Design review of a minibinder against subunit 7 of biogenesis of lysosome-related organelles complex 1

The starting design was a 79-residue, two-helix minibinder that lay along a helical stretch of its target, biogenesis of lysosome-related organelles complex 1 subunit 7 from the grass family, Poaceae. All structures and changes in binding described here were predicted, not measured.

Target sequence: MGPSVMDGADLPSSSAAAGDRRPESAGHGSGAEDERAAYPPERCEALAAAIAGVLGGALREHEARAAATARSQDEVAAAIDRLNRELDRLLENAPSLVIMQHSARISTIRKRISALNMLLKSIQRRIDNIDRVISTGLTSDHSSPVQSQSLKPK

Starting binder sequence: NKELKKLIKELKEIEEDLVGKFEILDKAMKRVEKYIKDYDNEEVKEEAEDLLEELEIAKDELEELASEFKELVKQIKKD

Modelled complex:
């Protein structure tokens, strides 16, 4: 259906009609004067390129930060701010040609993010449990009769 | 248009989520590596090593999600 649009050279706007994506083809409707046919392709391509640039850049920036250490939320926030500005510009200039035909893919990604979030929360709890064990001295390995606040390792 | 605004909002939310998850992952890995380095307790080291393995699984999933998201954006670009 929704031609994952993602055609090599075309930018059919809403072949999302039910539209599958498949024919990396030209498939422009001729004679369809529907709004689906069209916003001028040059603006659609520019908008899509801007979205792709912003989102790809943010992801790449995050990967670099994971490799570096002291990177901080400031860099993440800056990437988000750039994305927001680019998306706002697209909103001002674009027709609604990419709407909904991608809704199912977005929903699937959100579900997987939710599952990942649950995994990360589980991991966070186990890390916090290590903090608790360290604060009490140790589990039951050797010394540590009473929990004390400050702990002097051997 | 309203529908485009909604799509862009959802894309922004997904991107923020992905970036936030990478940040959480990075912080968790640093904490676990610190436990392995700073503590002599064998039980703590074993748990920390186990957590590093789980963190690698989470990292693989997150990288997959980022790749799927990039493909989605690429698809929208062709639209």
């Amino acid at each position: 259906m929704g031609p994952s649009v993602m055609d090599g050279a075309d930018l059919p706007s809403s072949s999302a009609a039910a539209g599958d994506r498949r024919p990396e083809s030209a498939g422009h409707g001729s004679g369809a004067e529907d709004e689906r046919a069209a916003y001028p392709p040059e603006r659609c391509e520019a908008l899509a390129a801007a979205i792709a640039g912003v989102l790809g850049g943010a992801l790449r920036e995050h990967e670099a930060r994971a490799a570096a250490t002291a990177r901080s939320q400031d860099e993440v926030a800056a990437a988000i701010d750039r994305l927001n500005r680019e998306l706002d510009r697209l909103l001002e200039n674009a027709p609604s040609l990419v709407i909904m035909q991608h809704s199912a893919r977005i929903s699937t990604i959100r579900k997987r993010i939710s599952a990942l979030n649950m995994l990360l929360k589980s991991i966070q709890r186990r890390i916090d449990n290590i903090d608790r064990v360290i604060s009490t001295g140790l589990t039951s390995d050797h010394s540590s009769p009473v929990q004390s606040q400050s702990l002097k390792p051997k | 248009n309203k529908e485009l605004k909604k799509l862009i909002k959802e894309l922004k939310e997904i991107e923020e989520d992905l970036v936030g998850k990478f940040e959480i992952l990075d912080k968790a890995m640093k904490r676990v590596e610190k436990y392995i380095k700073d503590y002599d307790n064998e039980e703590v080291k074993e748990e920390a090593e186990d957590l590093l393995e789980e963190l690698e699984i989470a990292k693989d999933e997150l990288e997959e999600l980022a790749s799927e998201f990039k493909e989605l954006v690429k698809q929208i670009k062709k639209d």

Both binder helices followed a hydrophobic stripe on the target that included Ile106, Ile109, Ile113, Leu116, Leu120, Ile123, Ile127, Ile130 and Ile134. Salt bridges ran alongside it, with binder glutamates meeting the target's Arg110, Arg112 and Arg126. Every swap below refers to the binder, and each candidate was built on and compared with the current lead, initially the starting design.

Binding to the target under K5F and A28T was predicted to be preserved. In the first helix, Phe5 rested on the target's Leu91 as the lysine had, while Thr28 only grazed the target's Ile123 and Ile127, little more than alanine had managed. Neither swap was kept.

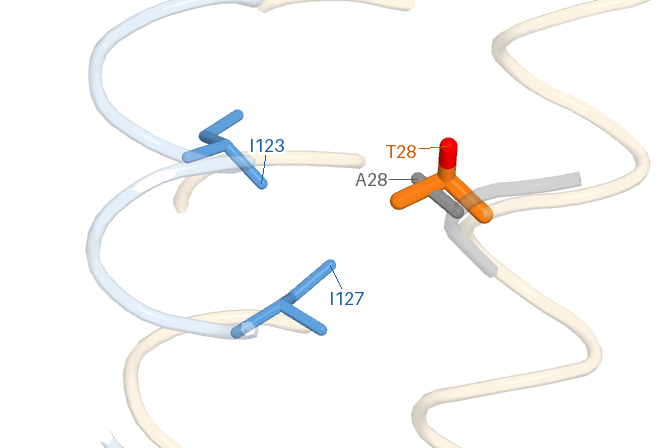
A28T beside the target's Ile123 and Ile127, with the old side chain gray, the new one orange and target residues blue. The close-ups each come from a single predicted structure, whose polar contacts are dashed; the text goes by what most predictions agree on, which may be fewer bonds.

With K5W and K27T, the complex was expected to form about as readily. Trp5 again lay against the target's Leu91, and position 27 had no lasting target contact as lysine or threonine. An aromatic ring at position 5 seemed to offer little beyond lysine's carbon chain, and the lead stood.

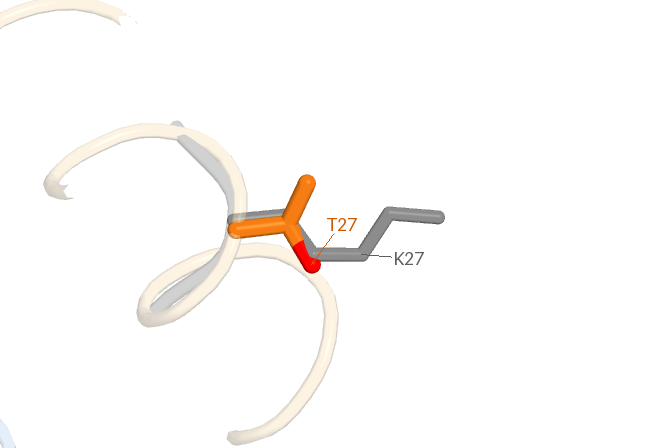
K27T, with no target residue near enough to be drawn.

For L65Y and K78R, predicted affinity declined from the current lead. Leu65, in the second helix, had packed against the target's Arg112 and Ile113, whereas Lys78 had been clear of the interface. The candidate could not be placed reliably and was dropped. A bulky, polar-tipped tyrosine may have fitted the leucine's site poorly, though it was not tested alone.

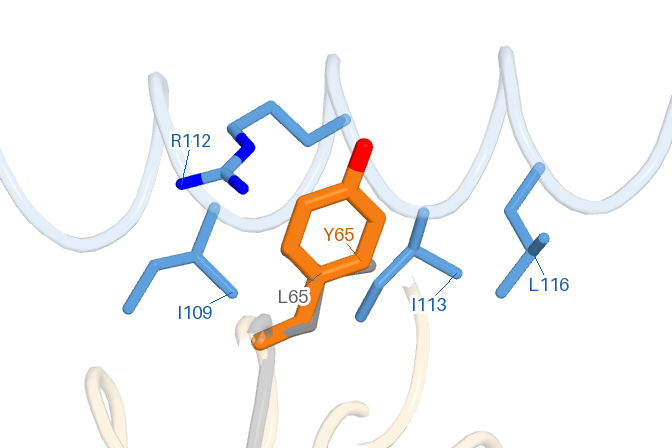
L65Y laid onto the lead's pose, near the target's Ile109, Arg112, Ile113 and Leu116.

Under Y35F and L72A, modelled binding was preserved. Removing the hydroxyl at position 35 cost a hydrogen bond to the target's Asp131, but the ring still covered the target's Ile130 and now met Ile127 in place of Ile134. Ala72 kept only the target's Arg105, giving up leucine's contacts with His102, Ile106 and Ile109. Those losses seemed tolerable, perhaps offset by a new salt bridge from the binder's Glu10 to the target's Arg110. The lead was unchanged.

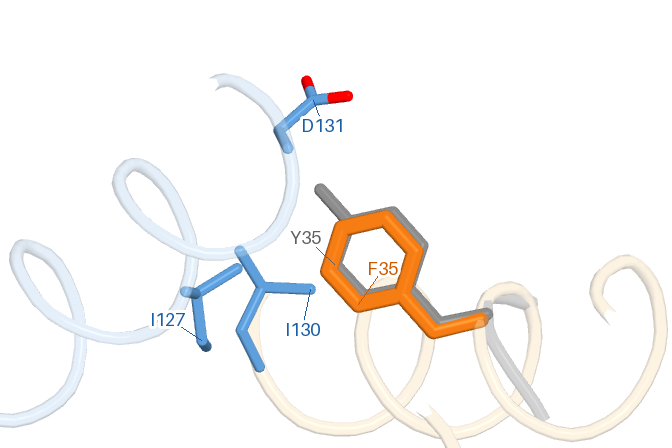
Y35F with the target's Ile127, Ile130 and Asp131.

If the binder took L11V, L25F, D50N and E61R, the complex was expected to form less readily. The first three positions had only brushed the target, but Glu61 had formed a salt bridge with its Arg112. Arginine there would put like charges together, a plausible cause, although no dependable pose emerged to confirm it. The set was discarded.

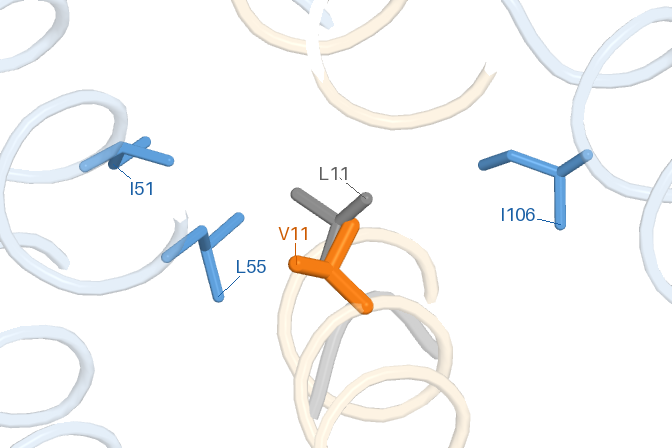
L11V laid onto the lead's pose, near the target's Ile51, Leu55 and Ile106.

The swaps N1E, E16F, A58F and K77V brought a predicted decline in affinity. Positions 1, 16 and 77 had made little or no target contact. Ala58, in the second helix, had sat just within reach of the target's Leu116, Leu119, Leu120 and Ile123, possibly leaving too little room for a ring. The candidate's placement was uncertain, so crowding remained a guess, and the lead stayed.

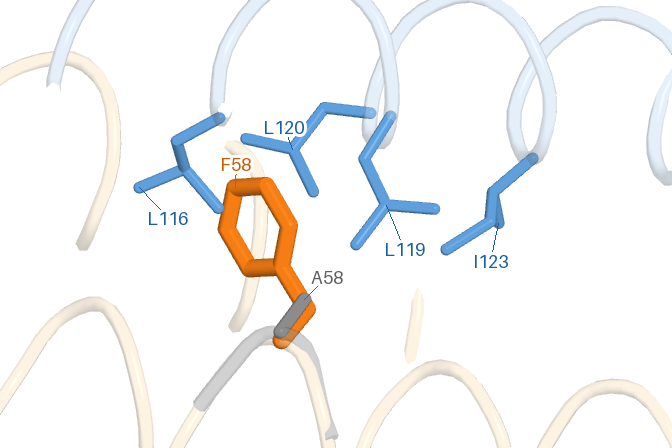
A58F laid onto the lead's pose, facing the target's Leu116, Leu119, Leu120 and Ile123.

Binding under A48T, L51F, L65F and D79N was computed to be impaired. Leu51 had packed against the target's Arg126, Ile127 and Ile130, with Ala48 lightly touching the last of these. At the binder's end, Asp79 had hydrogen-bonded to the target's His102. No trustworthy pose was found, and nothing was kept. This was another setback involving a ring at position 65, suggesting that leucine's shape suited the site, but any of the swaps could have contributed.

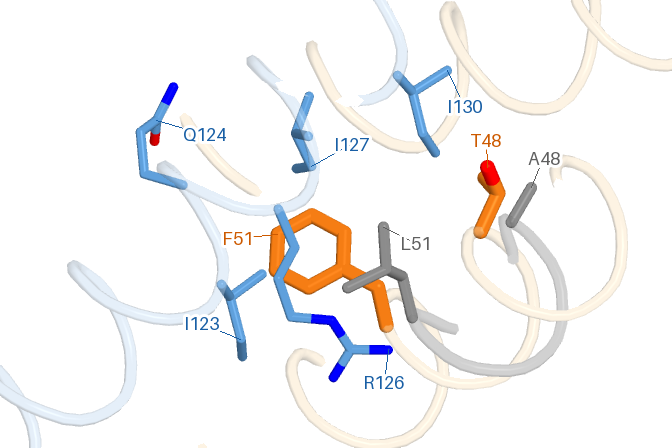
L51F and A48T laid onto the lead's pose, near the target's Ile123, Gln124, Arg126, Ile127 and Ile130.

Given E47V and L72M, the complex was predicted to form as readily as before. Val47 kept the contact with the target's Ile130 but lost the salt bridge to its Arg126. Met72 covered the target's Arg105, Ile106 and Ile109 much as leucine had, without reaching His102. Neither that bridge nor leucine at position 72 looked essential, and the lead remained.

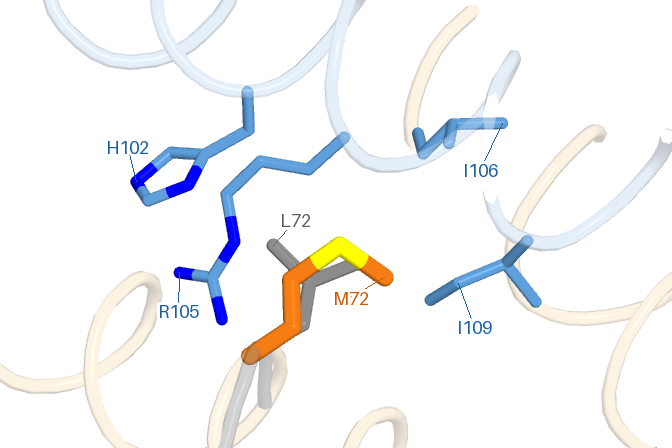
L72M with the target's His102, Arg105, Ile106 and Ile109.

For K21I and E68M, predicted affinity improved over the current lead. Lys21, midway along the first helix, had hydrogen-bonded to the target's Asn117. Isoleucine gave up that bond, kept packing against Asn117 and Leu120, and added the target's Leu116. On the second helix, position 68 traded a salt bridge with the target's Arg112 for methionine packing on its Ile109. Both swaps put nonpolar side chains against the stripe, which probably outweighed the lost polar contacts, though their shares could not be separated. Both were carried forward.

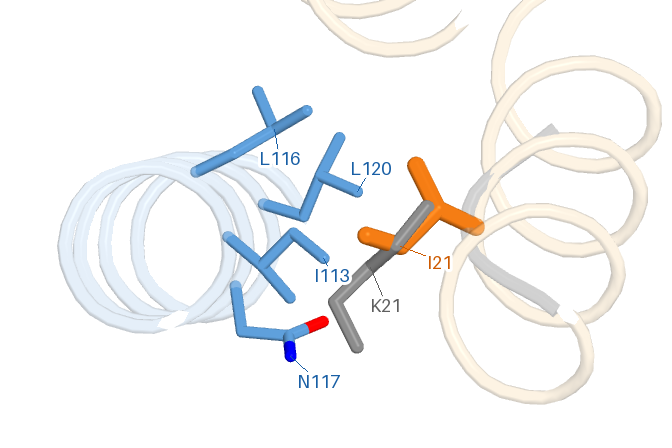
K21I with the target's Ile113, Leu116, Asn117 and Leu120.

Under A28F and D50N, modelled binding was improved. Where Ala28 had hardly reached the target's Ile127, phenylalanine spread across Leu120, Ile123, Gln124 and Ile127. Asn50 stayed at the fringe of the target's Arg126, like the aspartate before it. The ring was the likelier source of the gain, apparently filling space that alanine and the earlier threonine had left open. This candidate became the lead.

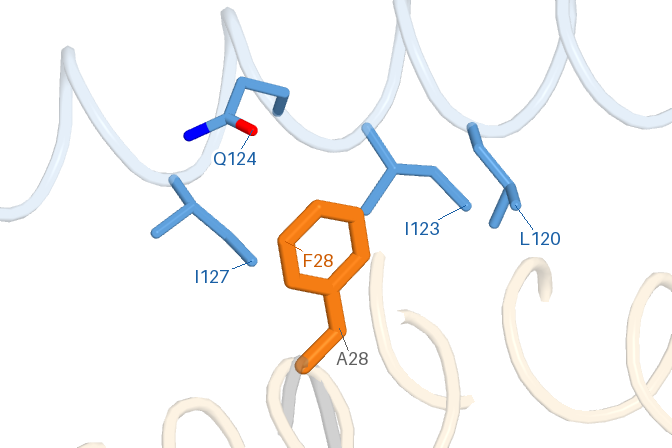
A28F with the target's Leu120, Ile123, Gln124 and Ile127.

If the binder underwent E3K and E15D, the complex was expected to form about as readily. Lys3 lay on the target's Ile99 as the glutamate had, suggesting that charge mattered little there. The shorter Asp15 lost only a faint contact with the target's Val54. Neither swap was retained.

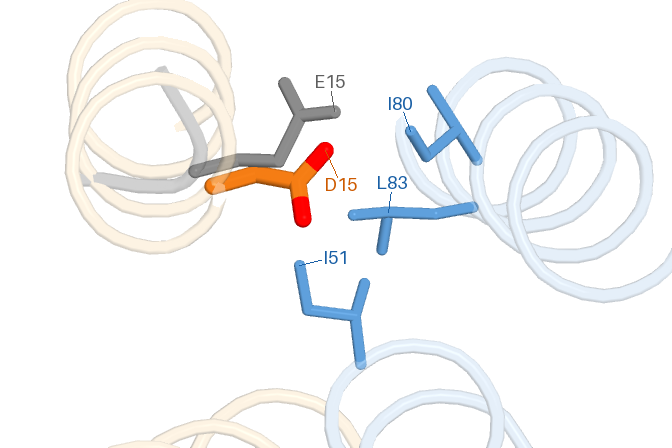
E15D near the target's Ile51, Ile80 and Leu83.

With R31K and V44I, predicted affinity rose above the lead's. Late in the first helix, Lys31 kept arginine's salt bridge to the target's Asp131 and also packed against its Ile127. Early in the second, Ile44 met the target's Ile134 as valine had, with an extra carbon. The pose shifted too, bringing the binder's Leu11 and Ile14 against the target's Ile106 and Arg110, respectively. Those contacts had also appeared in the previous candidate without benefit, so a closer fit near the swaps seemed the likelier explanation. Both joined the lead.

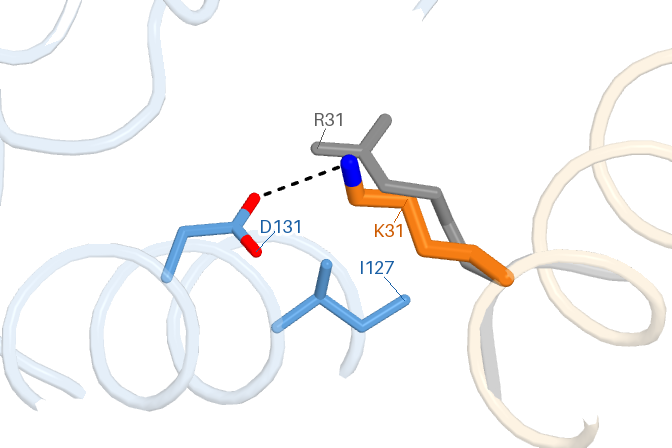
R31K with the target's Ile127 and Asp131.

Binding under L11F, E33L, Y39F and I76F was predicted to be preserved. Phe11 added the target's Leu87 to its contact with Ile106, Leu33 reached the target's His62, and Phe39 stayed on its Ile134. Phe76 extended to the target's Leu90 and Ala94 and made a backbone hydrogen bond with His102. Meanwhile, the binder's Glu54 lost its salt bridge to the target's Arg126. The added packing, mostly outside the stripe, brought no net predicted gain, and the lead stood.

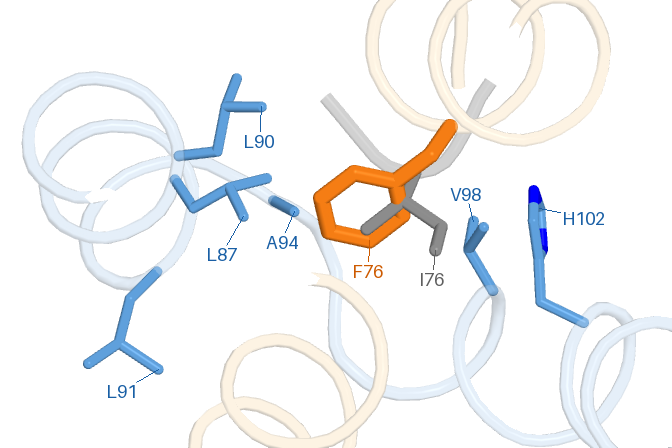
I76F with the target's Leu87, Leu90, Leu91, Ala94, Val98 and His102.

With I14S and K30A, the complex was expected to form less readily. Ile14, in the first helix, had packed against the target's Ile106, Ile109 and Arg110, while serine only skimmed Arg110 and Ile113. Position 30 went from no stable contact to brushing the target's His62. Lost packing may have hurt in this combination, although alanine's part was not separated out. The pair was set aside.

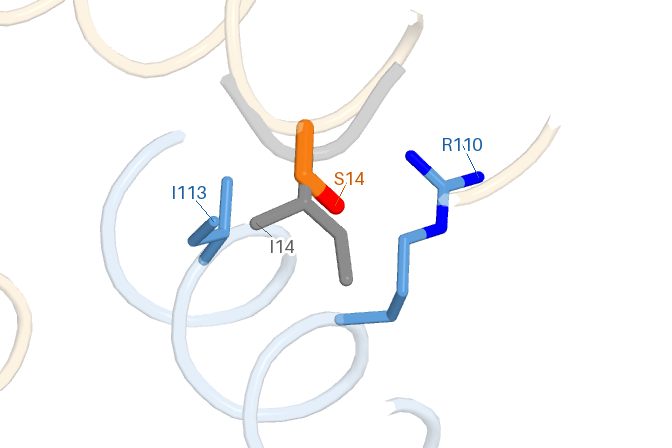
I14S with the target's Arg110 and Ile113.

For E3Y, V19R, F28I and E47W, predicted affinity fell far below the lead's. Ile28 held the target's Ile123 and Ile127 but gave up the ring's reach to Leu120 and Gln124. Trp47 stayed on the target's Ile130 without the salt bridge to Arg126, Tyr3 left the target's Ile99, and position 19 remained out of contact. The binder's Tyr35 also slipped off the target's Ile127. Since losing the bridge had been tolerated earlier, thinner packing around position 28 was a reasonable suspect, though not a proven one. None was kept.

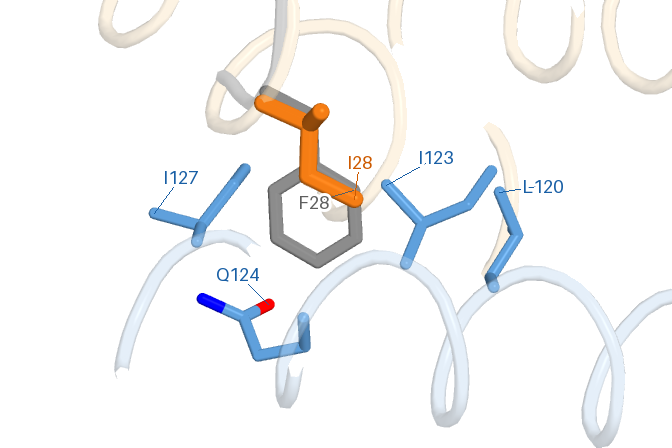
F28I with the target's Leu120, Ile123, Gln124 and Ile127.

Under V32F and L72E, modelled binding was severely impaired. Val32 had packed against the target's Ile127, but phenylalanine lost that contact and merely grazed the target's Cys44. The binder's Leu55 also came away from the target's Ile123. Glu72, in contrast, kept packing against the target's Arg105 and Ile106 while gaining a salt bridge to Arg105 and a hydrogen bond to His102. The contacts pointed to the larger side chain at position 32 disturbing the fit, and the lead was unchanged.

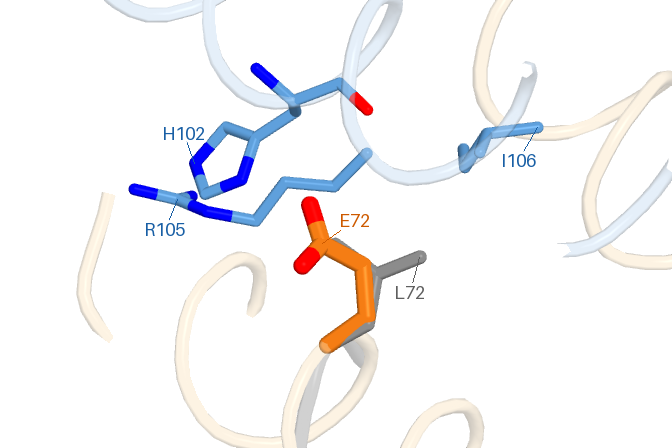
L72E with the target's His102, Arg105 and Ile106.

If the binder took L25S, F28T, I44Y and A58W, the complex was expected to form far less readily. Leu25 and Phe28 had both covered the target's Leu120, and both became small and polar. Ile44, which had rested on the target's Ile134, and Ala58, close to its Leu116, Leu119 and Leu120, became large aromatics. Lost hydrophobic cover and crowding were both plausible, but no reliable pose was available to distinguish them. The candidate was dropped.

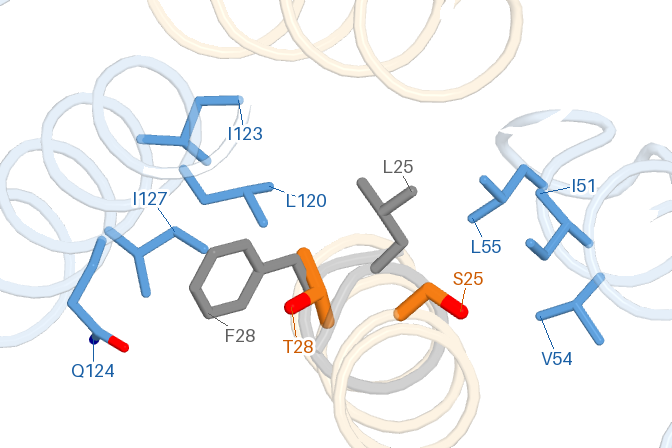
F28T and L25S laid onto the lead's pose, near the target's Ile51, Val54, Leu55, Leu120, Ile123, Gln124 and Ile127.

For I14S, Y39T, L72E and D79S, predicted affinity improved over the current lead. Glu72 again made a salt bridge with the target's Arg105 and a hydrogen bond with its His102, and Ser79 kept aspartate's hydrogen bond to that histidine. Ser14 touched the target only lightly, and Thr39, in the connecting loop, let go of the target's Ile134. As the pose shifted, the binder's Leu7 met the target's His102 and its Phe69 met the target's Ile106. Glutamate suited its polar neighbors and may have helped, but both L72E and I14S had appeared in poorer candidates, and the contacts did not fully explain the reversal. All four swaps were kept.

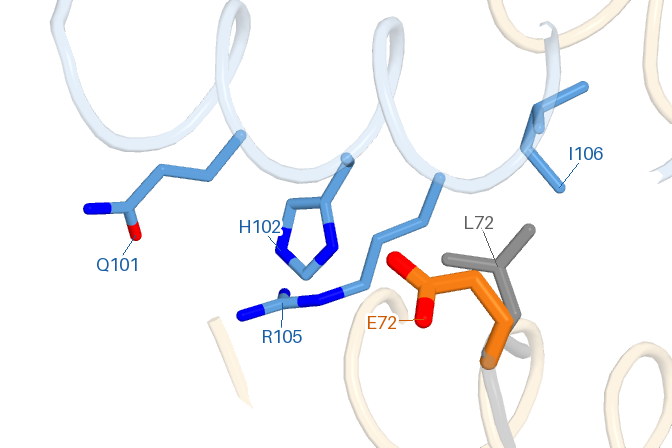
L72E with the target's Gln101, His102, Arg105 and Ile106.

That candidate was the best overall, with a confidently modelled interface and far better predicted binding than the starting design. It carried I14S, K21I, A28F, R31K, Y39T, V44I, D50N, E68M, L72E and D79S.

Final binder sequence: NKELKKLIKELKESEEDLVGIFEILDKFMKKVEKYIKDTDNEEIKEEAENLLEELEIAKDELEELASMFKEEVKQIKKS

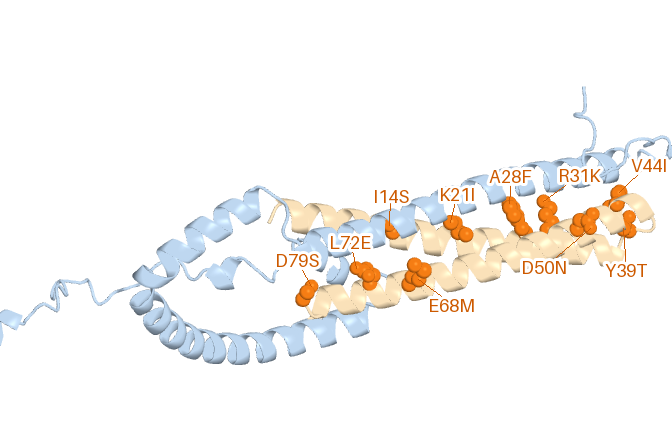
The whole final complex, with the target pale blue, the binder pale orange and side chains that differ from the start as orange spheres.

The predictions favored well-fitted nonpolar cover along the target's stripe from Ile106 to Ile134. On the binder, that meant isoleucine at 21 against the target's Leu116 and Leu120, phenylalanine at 28 spanning Leu120 to Ile127, methionine at 68 on Ile109 and isoleucine at 44 on Val133 and Ile134. The binder's Leu25, Val32, Tyr35, Leu51, Leu55, Leu62 and Leu65 completed the surface. Beside the stripe, the favored design matched charges, with glutamates at 13 for the target's Arg110, at 47 and 54 for Arg126, at 61 and 64 for Arg112 and at 72 for Arg105 and His102, plus lysine at 31 for Asp131. Some of these pairings appeared dispensable individually.

The predictions argued against aromatic rings at binder positions 32, 51, 58 and 65, shrinking Phe28 or Leu25, and placing a positive charge at 61. Extra rings at 5, 11 and 76 showed no predicted benefit. Because every swap was tested alongside others, these preferences remain inferences, and serine at 14 in particular was favored in only one of its settings.